Student: The target is a putative phage metallopeptidase domain-containing protein, with this sequence: MRVRSVAKRVKFEFESAEDVKERIHEIVNKLDLGHVDVINVYCVRSTGSGARAYARIWGLSKIFQFAAGFKPTYVIEVLSHYYDKLSEEEKIKVLIHELMHIPKTFSGALKPHSGKHHRINSREVNKLFQQYMEVDL

The starting nanobody, numbered sequentially along its chain, is: EVQLVESGGGLVQPGRSLTLSCAASGFTFGDSVLGWYRQAPGKQRELVAAIWFVKTYYADSVKGRFTISRDNAKNSIYLQMNSLRPEDTALYYCARFVDLPGGSYKIYWGQGTQVTVSS

Here is the predicted structure of the unmutated complex.
């Protein structure tokens, strides 16, 4: 008997990620990230993405905010294949990394990994992670 | 080429329900901002509902009665319209918002599907 496998392209799918949302709320609270309007941060879990990352952050463009009357909004996407296998410590660091892309203005724009007055790298993430671990809630 | 094809319009009685569908092609569907607009005779086109990832928006006039949803596997969005009223009568358009360089934007439109709510 001969079995023939057919490779199928996995479609990009996502769903709300309540576990990630709860973690984001905790991190924002423990790190006192007062500029992050958590009501307007949405969290999703995806499968079938072509990206090779643990997570991504998306910002709603300012022009669409004007054209449709939306408030500034962010989506944090965790890529299930990579993110779900991480330890709890690693998950927290990944989410801290994504939150560092949100500017103080909470405008829907994203800060790059390096710029005039900031850096987003493992050293800065680890500093915030240590703060997170030191705060008792 | 971007294409948006609406279906599901028709004539319905007040208080009844209708589901509109929009099949999309020619762009990355999953991260797009997509929505439904409507235009009644003699009126300007107005945004009815929009969706981006899991975030939804509804015009006040339809909140609680209409639900936008998406099916990424079918590259489709839907508008479930409940408790329909005569003032919901309009040509309904599927729309995709795209940012352009320089802070401008473009809206891609479908051809529209007519919804008529009448006794």
């Amino acid at each position: 008997m001969r079995v023939r496998s057919v490779a199928k392209r996995v479609k990009f799918e996502f769903e709300s990620a309540e576990d990630v949302k709860e973690r984001i709320h905790e991190i924002v609270n423990k790190l006192d990230l007062g500029h992050v309007d958590v009501i307007n941060v949405y969290c999703v879990r995806s499968t079938g993405s072509g990206a090779r990352a643990y997570a991504r952050i998306w910002g709603l463009s300012k022009i669409f905010q004007f054209a449709a009357g939306f408030k500034p909004t962010y989506v944090i996407e965790v890529l299930s294949h990579y993110y779900d296998k991480l330890s709890e410590e690693e998950k927290i660091k990944v989410l801290i990394h994504e939150l560092m892309h949100i500017p103080k203005t909470f405008s829907g724009a994203l800060k790059p990994h390096s710029g005039k007055h900031h850096r987003i790298n493992s050293r800065e993430v680890n500093k915030l992670f240590q703060q997170y671990m030191e705060v008792d809630l | 080429e971007v294409q948006l094809v609406e279906s599901g319009g028709g004539l319905v009685q007040p208080g009844r329900s209708l589901t509109l569908s929009c099949a999309a092609s020619g762009f990355t569907f999953g991260d797009s901002v997509l929505g439904w607009y409507r235009q009644a005779p003699g009126k300007q086109r107005e945004l009815v509902a929009a969706i981006w990832f899991v975030k939804t928006y509804y015009a006040d006039s339809v909140k609680g009665r209409f639900t936008i949803s998406r099916d990424n596997a079918k590259n489709s969005i839907y508008l479930q319209m409940n408790s329909l009223r005569p003032e919901d009568t309009a040509l309904y358009y599927c729309a995709r918002f795209v940012d352009l360089p320089g802070g401008s934007y473009k809206i891609y439109w479908g051809q529209g599907t007519q919804v008529t709510v009448s006794s």

Tutor: Every structure and outcome here comes from computational prediction, and none from an experiment.

Student: What does W52Q do to the binder?

Tutor: The modelled interface deteriorates sharply. The binder's Trp52, in CDR2, lies against the target's Trp58, Gly59, Leu60, Thr73 and Val75. With glutamine, the nanobody cannot be placed reliably. A smaller, polar side chain probably fails to cover this largely nonpolar patch.

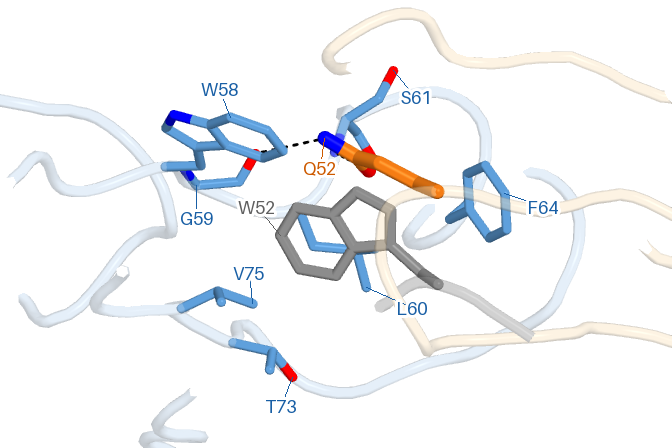
W52Q is shown near target Trp58, Gly59, Leu60, Thr73 and Val75, with the old side chain gray, the new one orange and the target's residues blue. These views use one predicted model apiece and draw its polar contacts as dashes; only those that persist from model to model count as bonds in the text.

Student: What about Y57K with F97I?

Tutor: That variant is predicted to bind far worse. In the parent, the best design so far, binder Tyr57 in CDR2 meets target Phe70, and binder Phe97 in CDR3 meets target Phe64. Both aromatic pairings are removed and the binding arrangement becomes uncertain, so either change could be responsible.

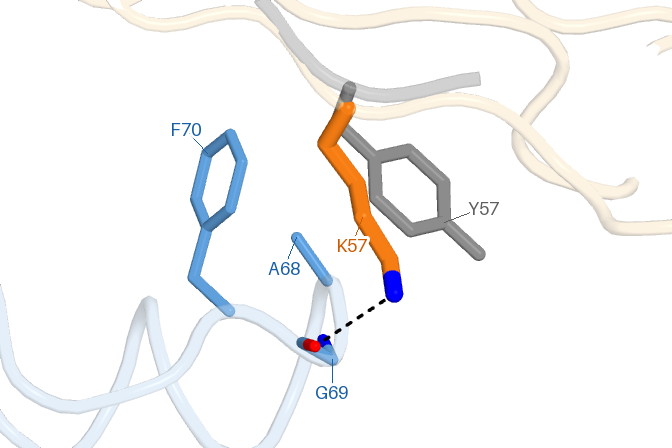
Y57K is shown beside target Ala68, Gly69 and Phe70.

Student: And Y57N alone?

Tutor: The modelled interface improves, and this becomes the parent. Where tyrosine simply rests against target Phe70, binder Asn57 keeps that contact, touches target Gly69 and hydrogen-bonds to the target backbone at Ala68 and Gly69. Its short amide seems well suited to this turn from helix into loop. Binder Tyr37 also gains a hydrogen bond to the backbone of target Ala67, while binder Phe97 reaches target Ala67 and Ala68.

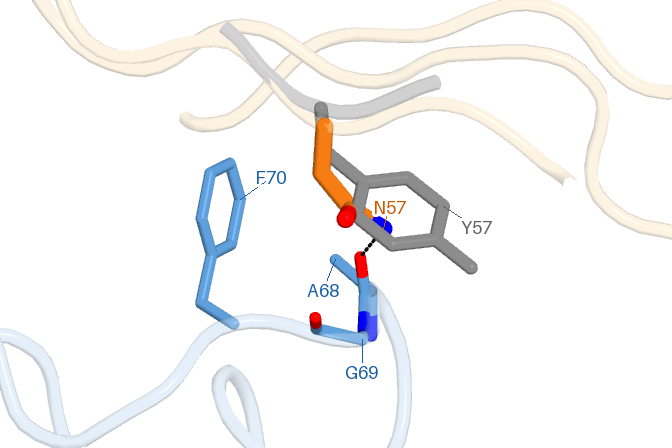
Y57N is shown beside target Ala68, Gly69 and Phe70.

Student: How do K55D and N57D fare together?

Tutor: They bring a large predicted loss, with no dependable placement on the target. The parent's Lys55 hydrogen-bonds to target Tyr42 and touches target Phe70, and aspartate may be too short to do likewise. At binder position 57, aspartate lacks the amide that can donate hydrogen bonds to backbone carbonyls. Either effect, or the added negative charge, could matter.

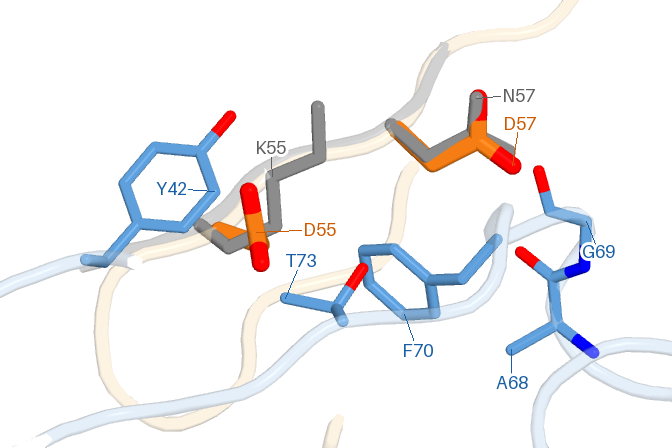
K55D and N57D are laid onto the parent's pose near target Tyr42, Ala68, Gly69 and Phe70.

Student: What happens with W52F and N57Y?

Tutor: This variant underperforms badly in silico. Binder Phe52 still reaches target Leu60 and Val75, but loses the target's Trp58, Gly59 and Thr73. Restoring binder Tyr57 gives up asparagine's backbone hydrogen bonds, and framework contacts with target Lys11, Glu13 and Phe14 also go. The reversion probably costs something, and the smaller ring may add to it.

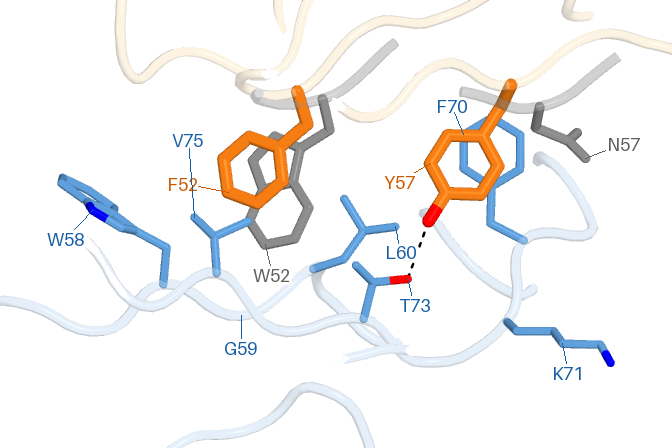
W52F and N57Y are shown with target Trp58, Leu60, Phe70 and Val75.

Student: Does K55I make a difference?

Tutor: Predicted binding is about the same, so the parent stays. Binder Ile55 gives up lysine's hydrogen bond to target Tyr42, but remains against the target's Tyr42 and Phe70 and adds its Thr73. Neither that bond nor the positive charge appears essential.

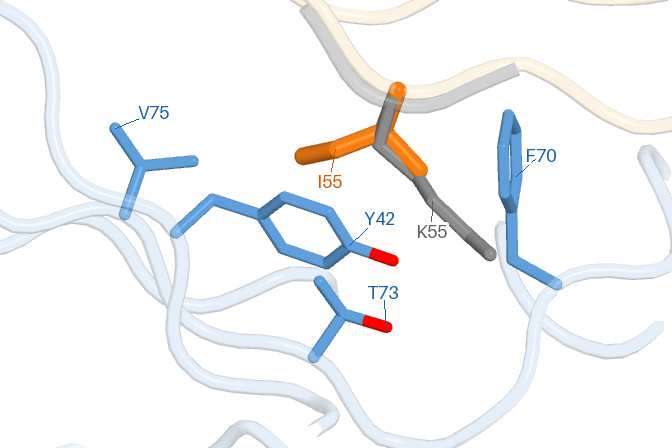
K55I is shown near target Tyr42, Phe70 and Thr73.

Student: And T28D, in CDR1?

Tutor: The modelled interface is essentially unchanged, and the change is not kept. Neither threonine nor aspartate makes a lasting contact with the target here, which may be why the charge is tolerated.

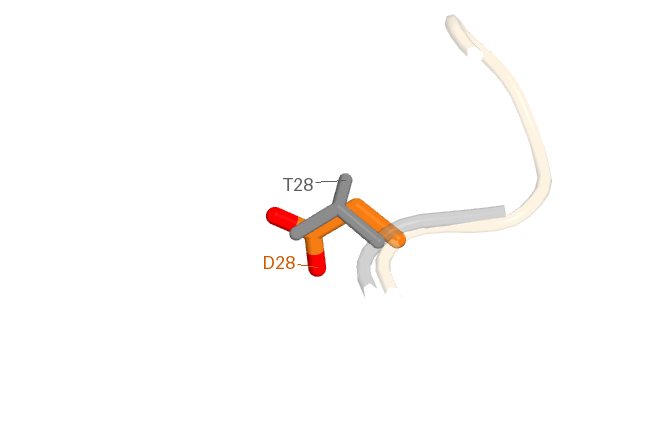
T28D is shown with no target residue close enough to draw.

Student: What comes of F53P with F97V?

Tutor: The pair is predicted to diminish binding greatly. The parent's Phe53, in CDR2, sits among target Phe12, Phe14, Trp58 and Val75, while binder Phe97 covers target Phe64, Ala67 and Ala68. The variant has no trustworthy pose to inspect, but removing a ring from each hydrophobic patch is a plausible cause. Proline may also distort the loop.

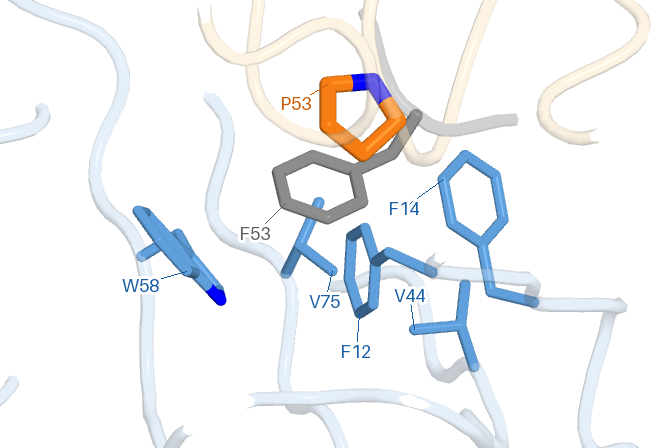
F53P is laid onto the parent's pose among target Phe12, Phe14, Trp58 and Val75.

Student: How about W52Y and N57M?

Tutor: The predicted loss is large. Of tryptophan's partners, binder Tyr52 retains only target Leu60 and Val75. Binder Met57 touches target Gly69 and Phe70 but makes none of asparagine's hydrogen bonds, and binder Tyr37 loses its bond to target Ala67. Reduced coverage and lost backbone bonding probably both contribute.

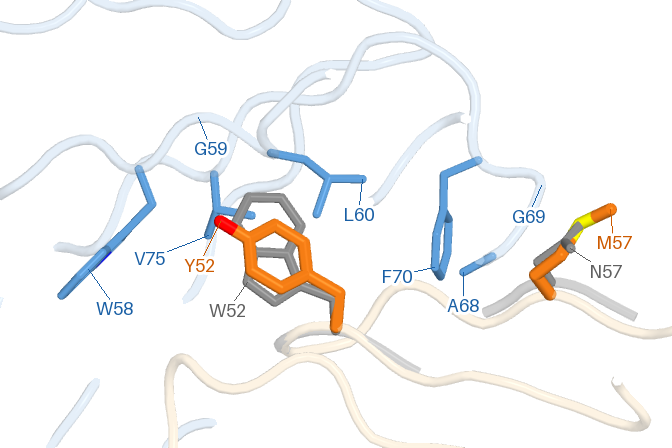
W52Y and N57M are shown with target Trp58, Leu60, Gly69, Phe70 and Val75.

Student: What of F53D with V98I?

Tutor: The modelled interface deteriorates severely, and no clear binding position emerges. Aspartate puts a charge where binder Phe53 nestles among the target's aromatic rings. Binder Val98, in CDR3, only grazes target Phe64, so F53D is the likelier cause, although this variant does not isolate it.

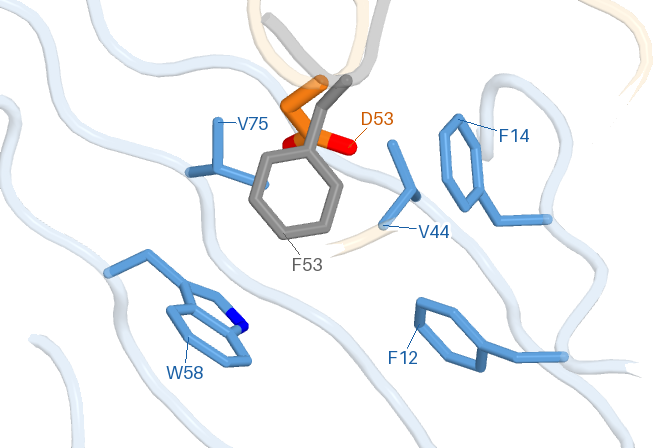
F53D is laid onto the parent's pose among target Phe12, Phe14, Trp58 and Val75.

Student: Suppose W52Y comes with N57R?

Tutor: That is predicted to bind far worse than the parent. Binder Tyr52 contacts target Leu60, Phe70, Thr73 and Val75, but misses the target's Trp58 and Gly59. Binder Arg57 keeps the backbone hydrogen bond to target Gly69 and loses that to target Ala68. Every single-ring replacement of binder Trp52 loses target Trp58 and Gly59, suggesting that the larger ring matters, though each comes with a change at position 57.

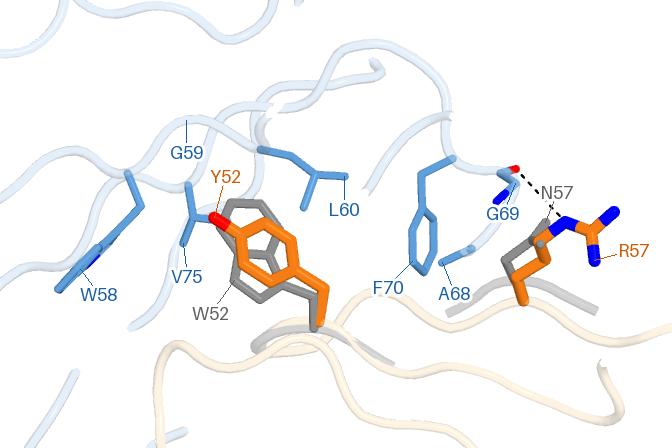
W52Y and N57R are shown with target Trp58, Gly59, Leu60, Ala68, Gly69 and Phe70.

Student: What do D31N and Y105T do?

Tutor: They underperform in silico. In CDR1, binder Asn31 touches target Trp58 just as aspartate does. In CDR3, binder Tyr105 spans target Ile63 and Ala67, whereas threonine reaches only Ile63. Covering less of that helix may explain the loss, though binder Asn75 also loses a hydrogen bond to target Lys11.

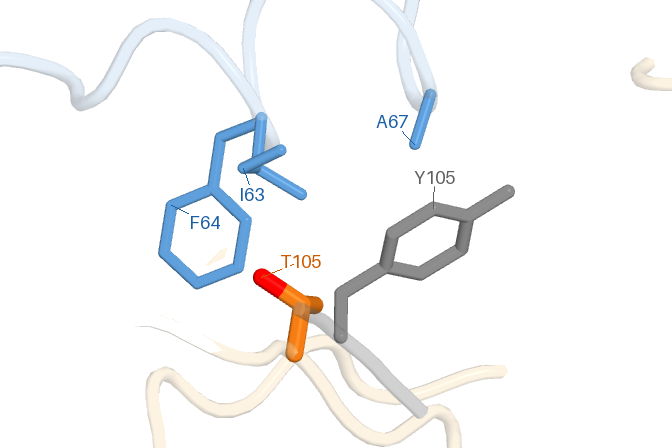
Y105T is shown beside target Ile63, Phe64 and Ala67.

Student: And I51V with F53Y?

Tutor: These are predicted to diminish binding sharply. Binder residue 51 only brushes target Phe70 either way. Binder Tyr53 gains target Val44 and a hydrogen bond to target Trp58, but loses target Phe12, while binder Asp31 loses target Trp58. The hydroxyl may fit poorly in this nonpolar cluster, or valine may alter the loop's support. The contacts alone do not explain so large a drop.

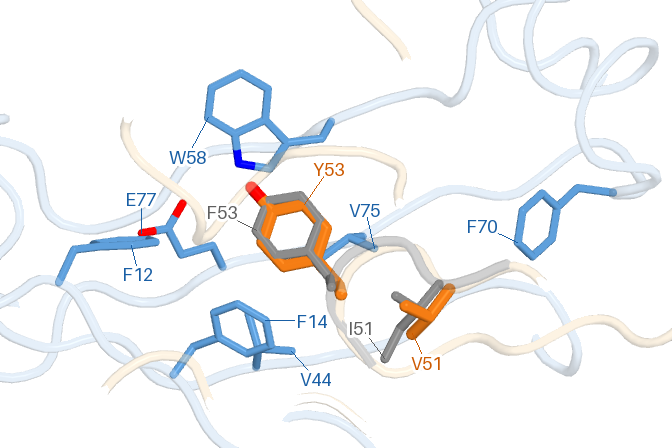
F53Y and I51V are shown with target Phe12, Phe14, Val44, Trp58 and Phe70.

Student: What does S104H do?

Tutor: Predicted binding holds level, and the parent is retained. Binder Ser104, in CDR3, only skims target Ile63, and histidine finds no steady partner, so this side chain seems peripheral.

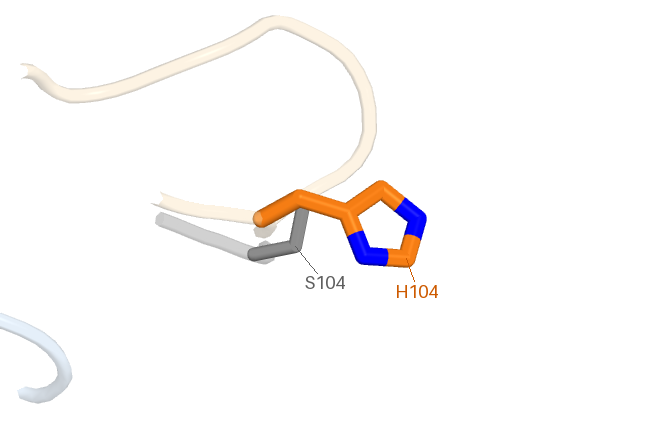
S104H is shown with no target residue near enough to draw.

Student: How does D31T with K55A compare?

Tutor: It gives a large predicted gain, and both changes carry forward. Binder Thr31 keeps target Trp58 and adds target Phe12. Binder Ala55 still touches target Tyr42, without lysine's hydrogen bond or its contact with target Phe70, and binder Trp52 gains target Tyr74. Small, uncharged residues may suit these aromatic surroundings better than charged ones, but neither change can take the credit alone.

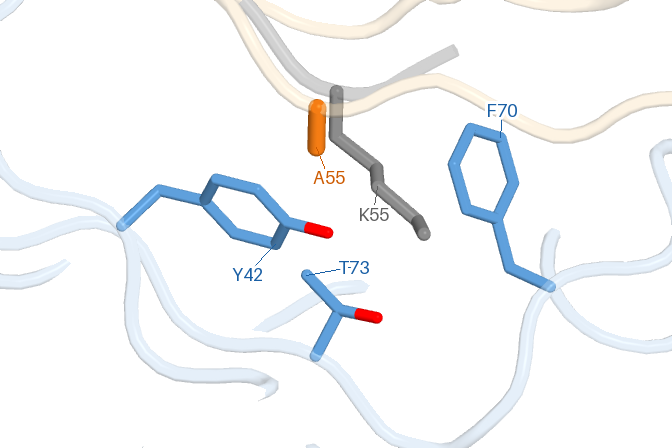
K55A is shown near target Tyr42, Phe70 and Thr73.

Student: From that parent, what about T31I and F53V?

Tutor: The variant is predicted to bind much worse. Binder Ile31 keeps target Trp58 but loses target Phe12. Binder Val53 touches target Phe14, Val44 and Val75, without reaching the target's Phe12 or Trp58. Both new residues are hydrophobic, so shape and reach probably matter here too.

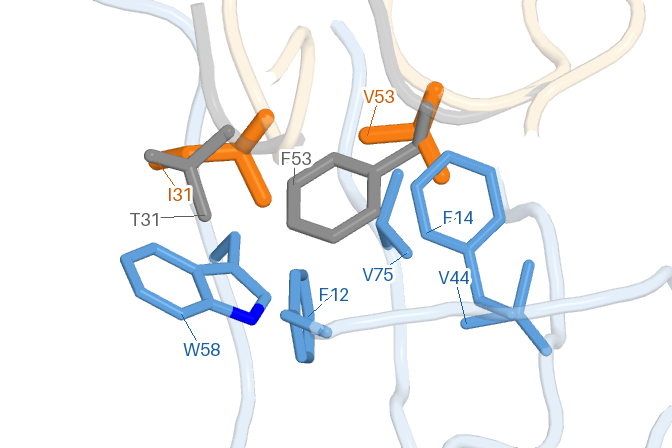
F53V and T31I are shown among target Phe12, Phe14, Val44, Trp58 and Val75.

Student: And A50M with T56F, both in CDR2?

Tutor: The modelled interface deteriorates. Binder Met50 adds target Ala68 to alanine's contact with target Phe70, while binder Phe56, like threonine, hardly meets that ring. Binder Trp52 loses target Tyr74. Extra bulk may shift the loop, but the contacts give no clear explanation.

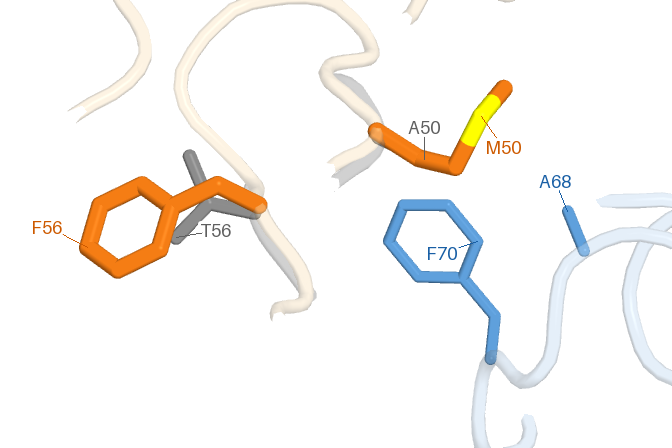
A50M and T56F are shown beside target Ala68 and Phe70.

Student: What happens with V33L and D99E?

Tutor: Together they are predicted to boost binding, and both are kept. In the parent, binder Val33 in CDR1 and Asp99 in CDR3 each contact only target Phe64. Leucine extends to target Ala68 and Phe70 as well, while glutamate adds target Ile63 and a hydrogen bond to target Ser61, a bond aspartate makes in the starting design. The longer reach seems to outweigh losses elsewhere, including binder Tyr37's bond to target Ala67, though each change's share is unknown.

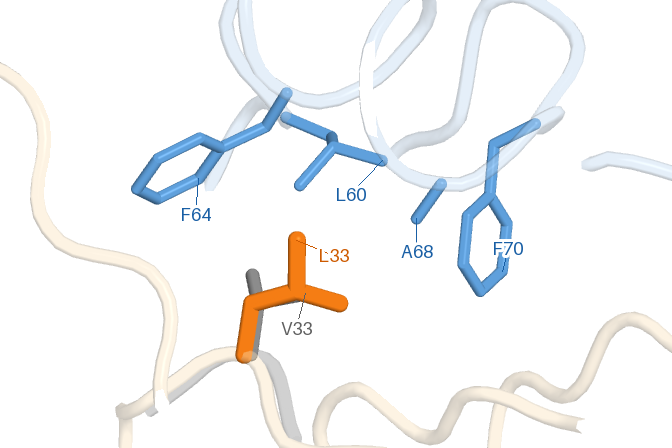
V33L is shown with target Leu60, Phe64, Ala68 and Phe70.

Student: Which design is best overall?

Tutor: The one carrying D31T, V33L, K55A, Y57N and D99E. It has a confidently modelled interface and is predicted to bind far better than the start. Its sequence is: EVQLVESGGGLVQPGRSLTLSCAASGFTFGTSLLGWYRQAPGKQRELVAAIWFVATNYADSVKGRFTISRDNAKNSIYLQMNSLRPEDTALYYCARFVELPGGSYKIYWGQGTQVTVSS

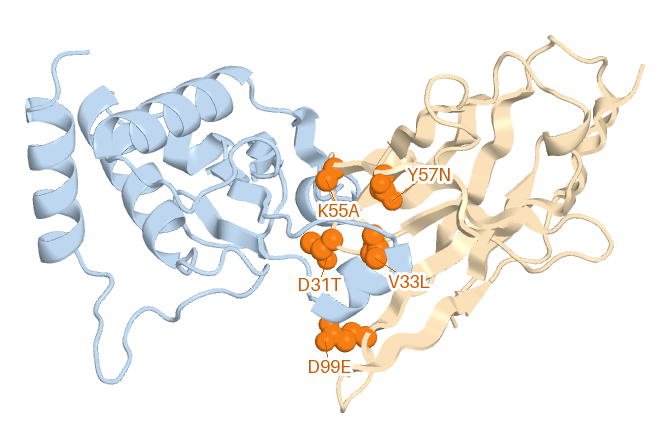
The whole final complex is shown with the target pale blue, the binder pale orange and the side chains that differ from the start as orange spheres.

Student: So what does this target want from a binder?

Tutor: The predictions favor broad coverage of its nonpolar surface. In CDR2, that means tryptophan at 52 across target Trp58, Gly59 and Leu60, and phenylalanine at 53 among target Phe12, Phe14 and Trp58. Along the target helix around Phe64, they favor aromatic residues at binder positions 97 and 105, with Leu33 and Glu99 as a pair. Asparagine at binder position 57 supplies hydrogen bonds to the backbone of target Ala68 and Gly69, and the binder's small, neutral Thr31 and Ala55 are favored together.

The changes at binder positions 28 and 104 make little predicted difference. Although most of the evidence comes from paired changes, the predictions argue against shrinking the binder's aromatic residues at 52, 53, 97 and 105, adding polarity at 53, placing aspartates at 55 and 57, or enlarging 50 and 56 together.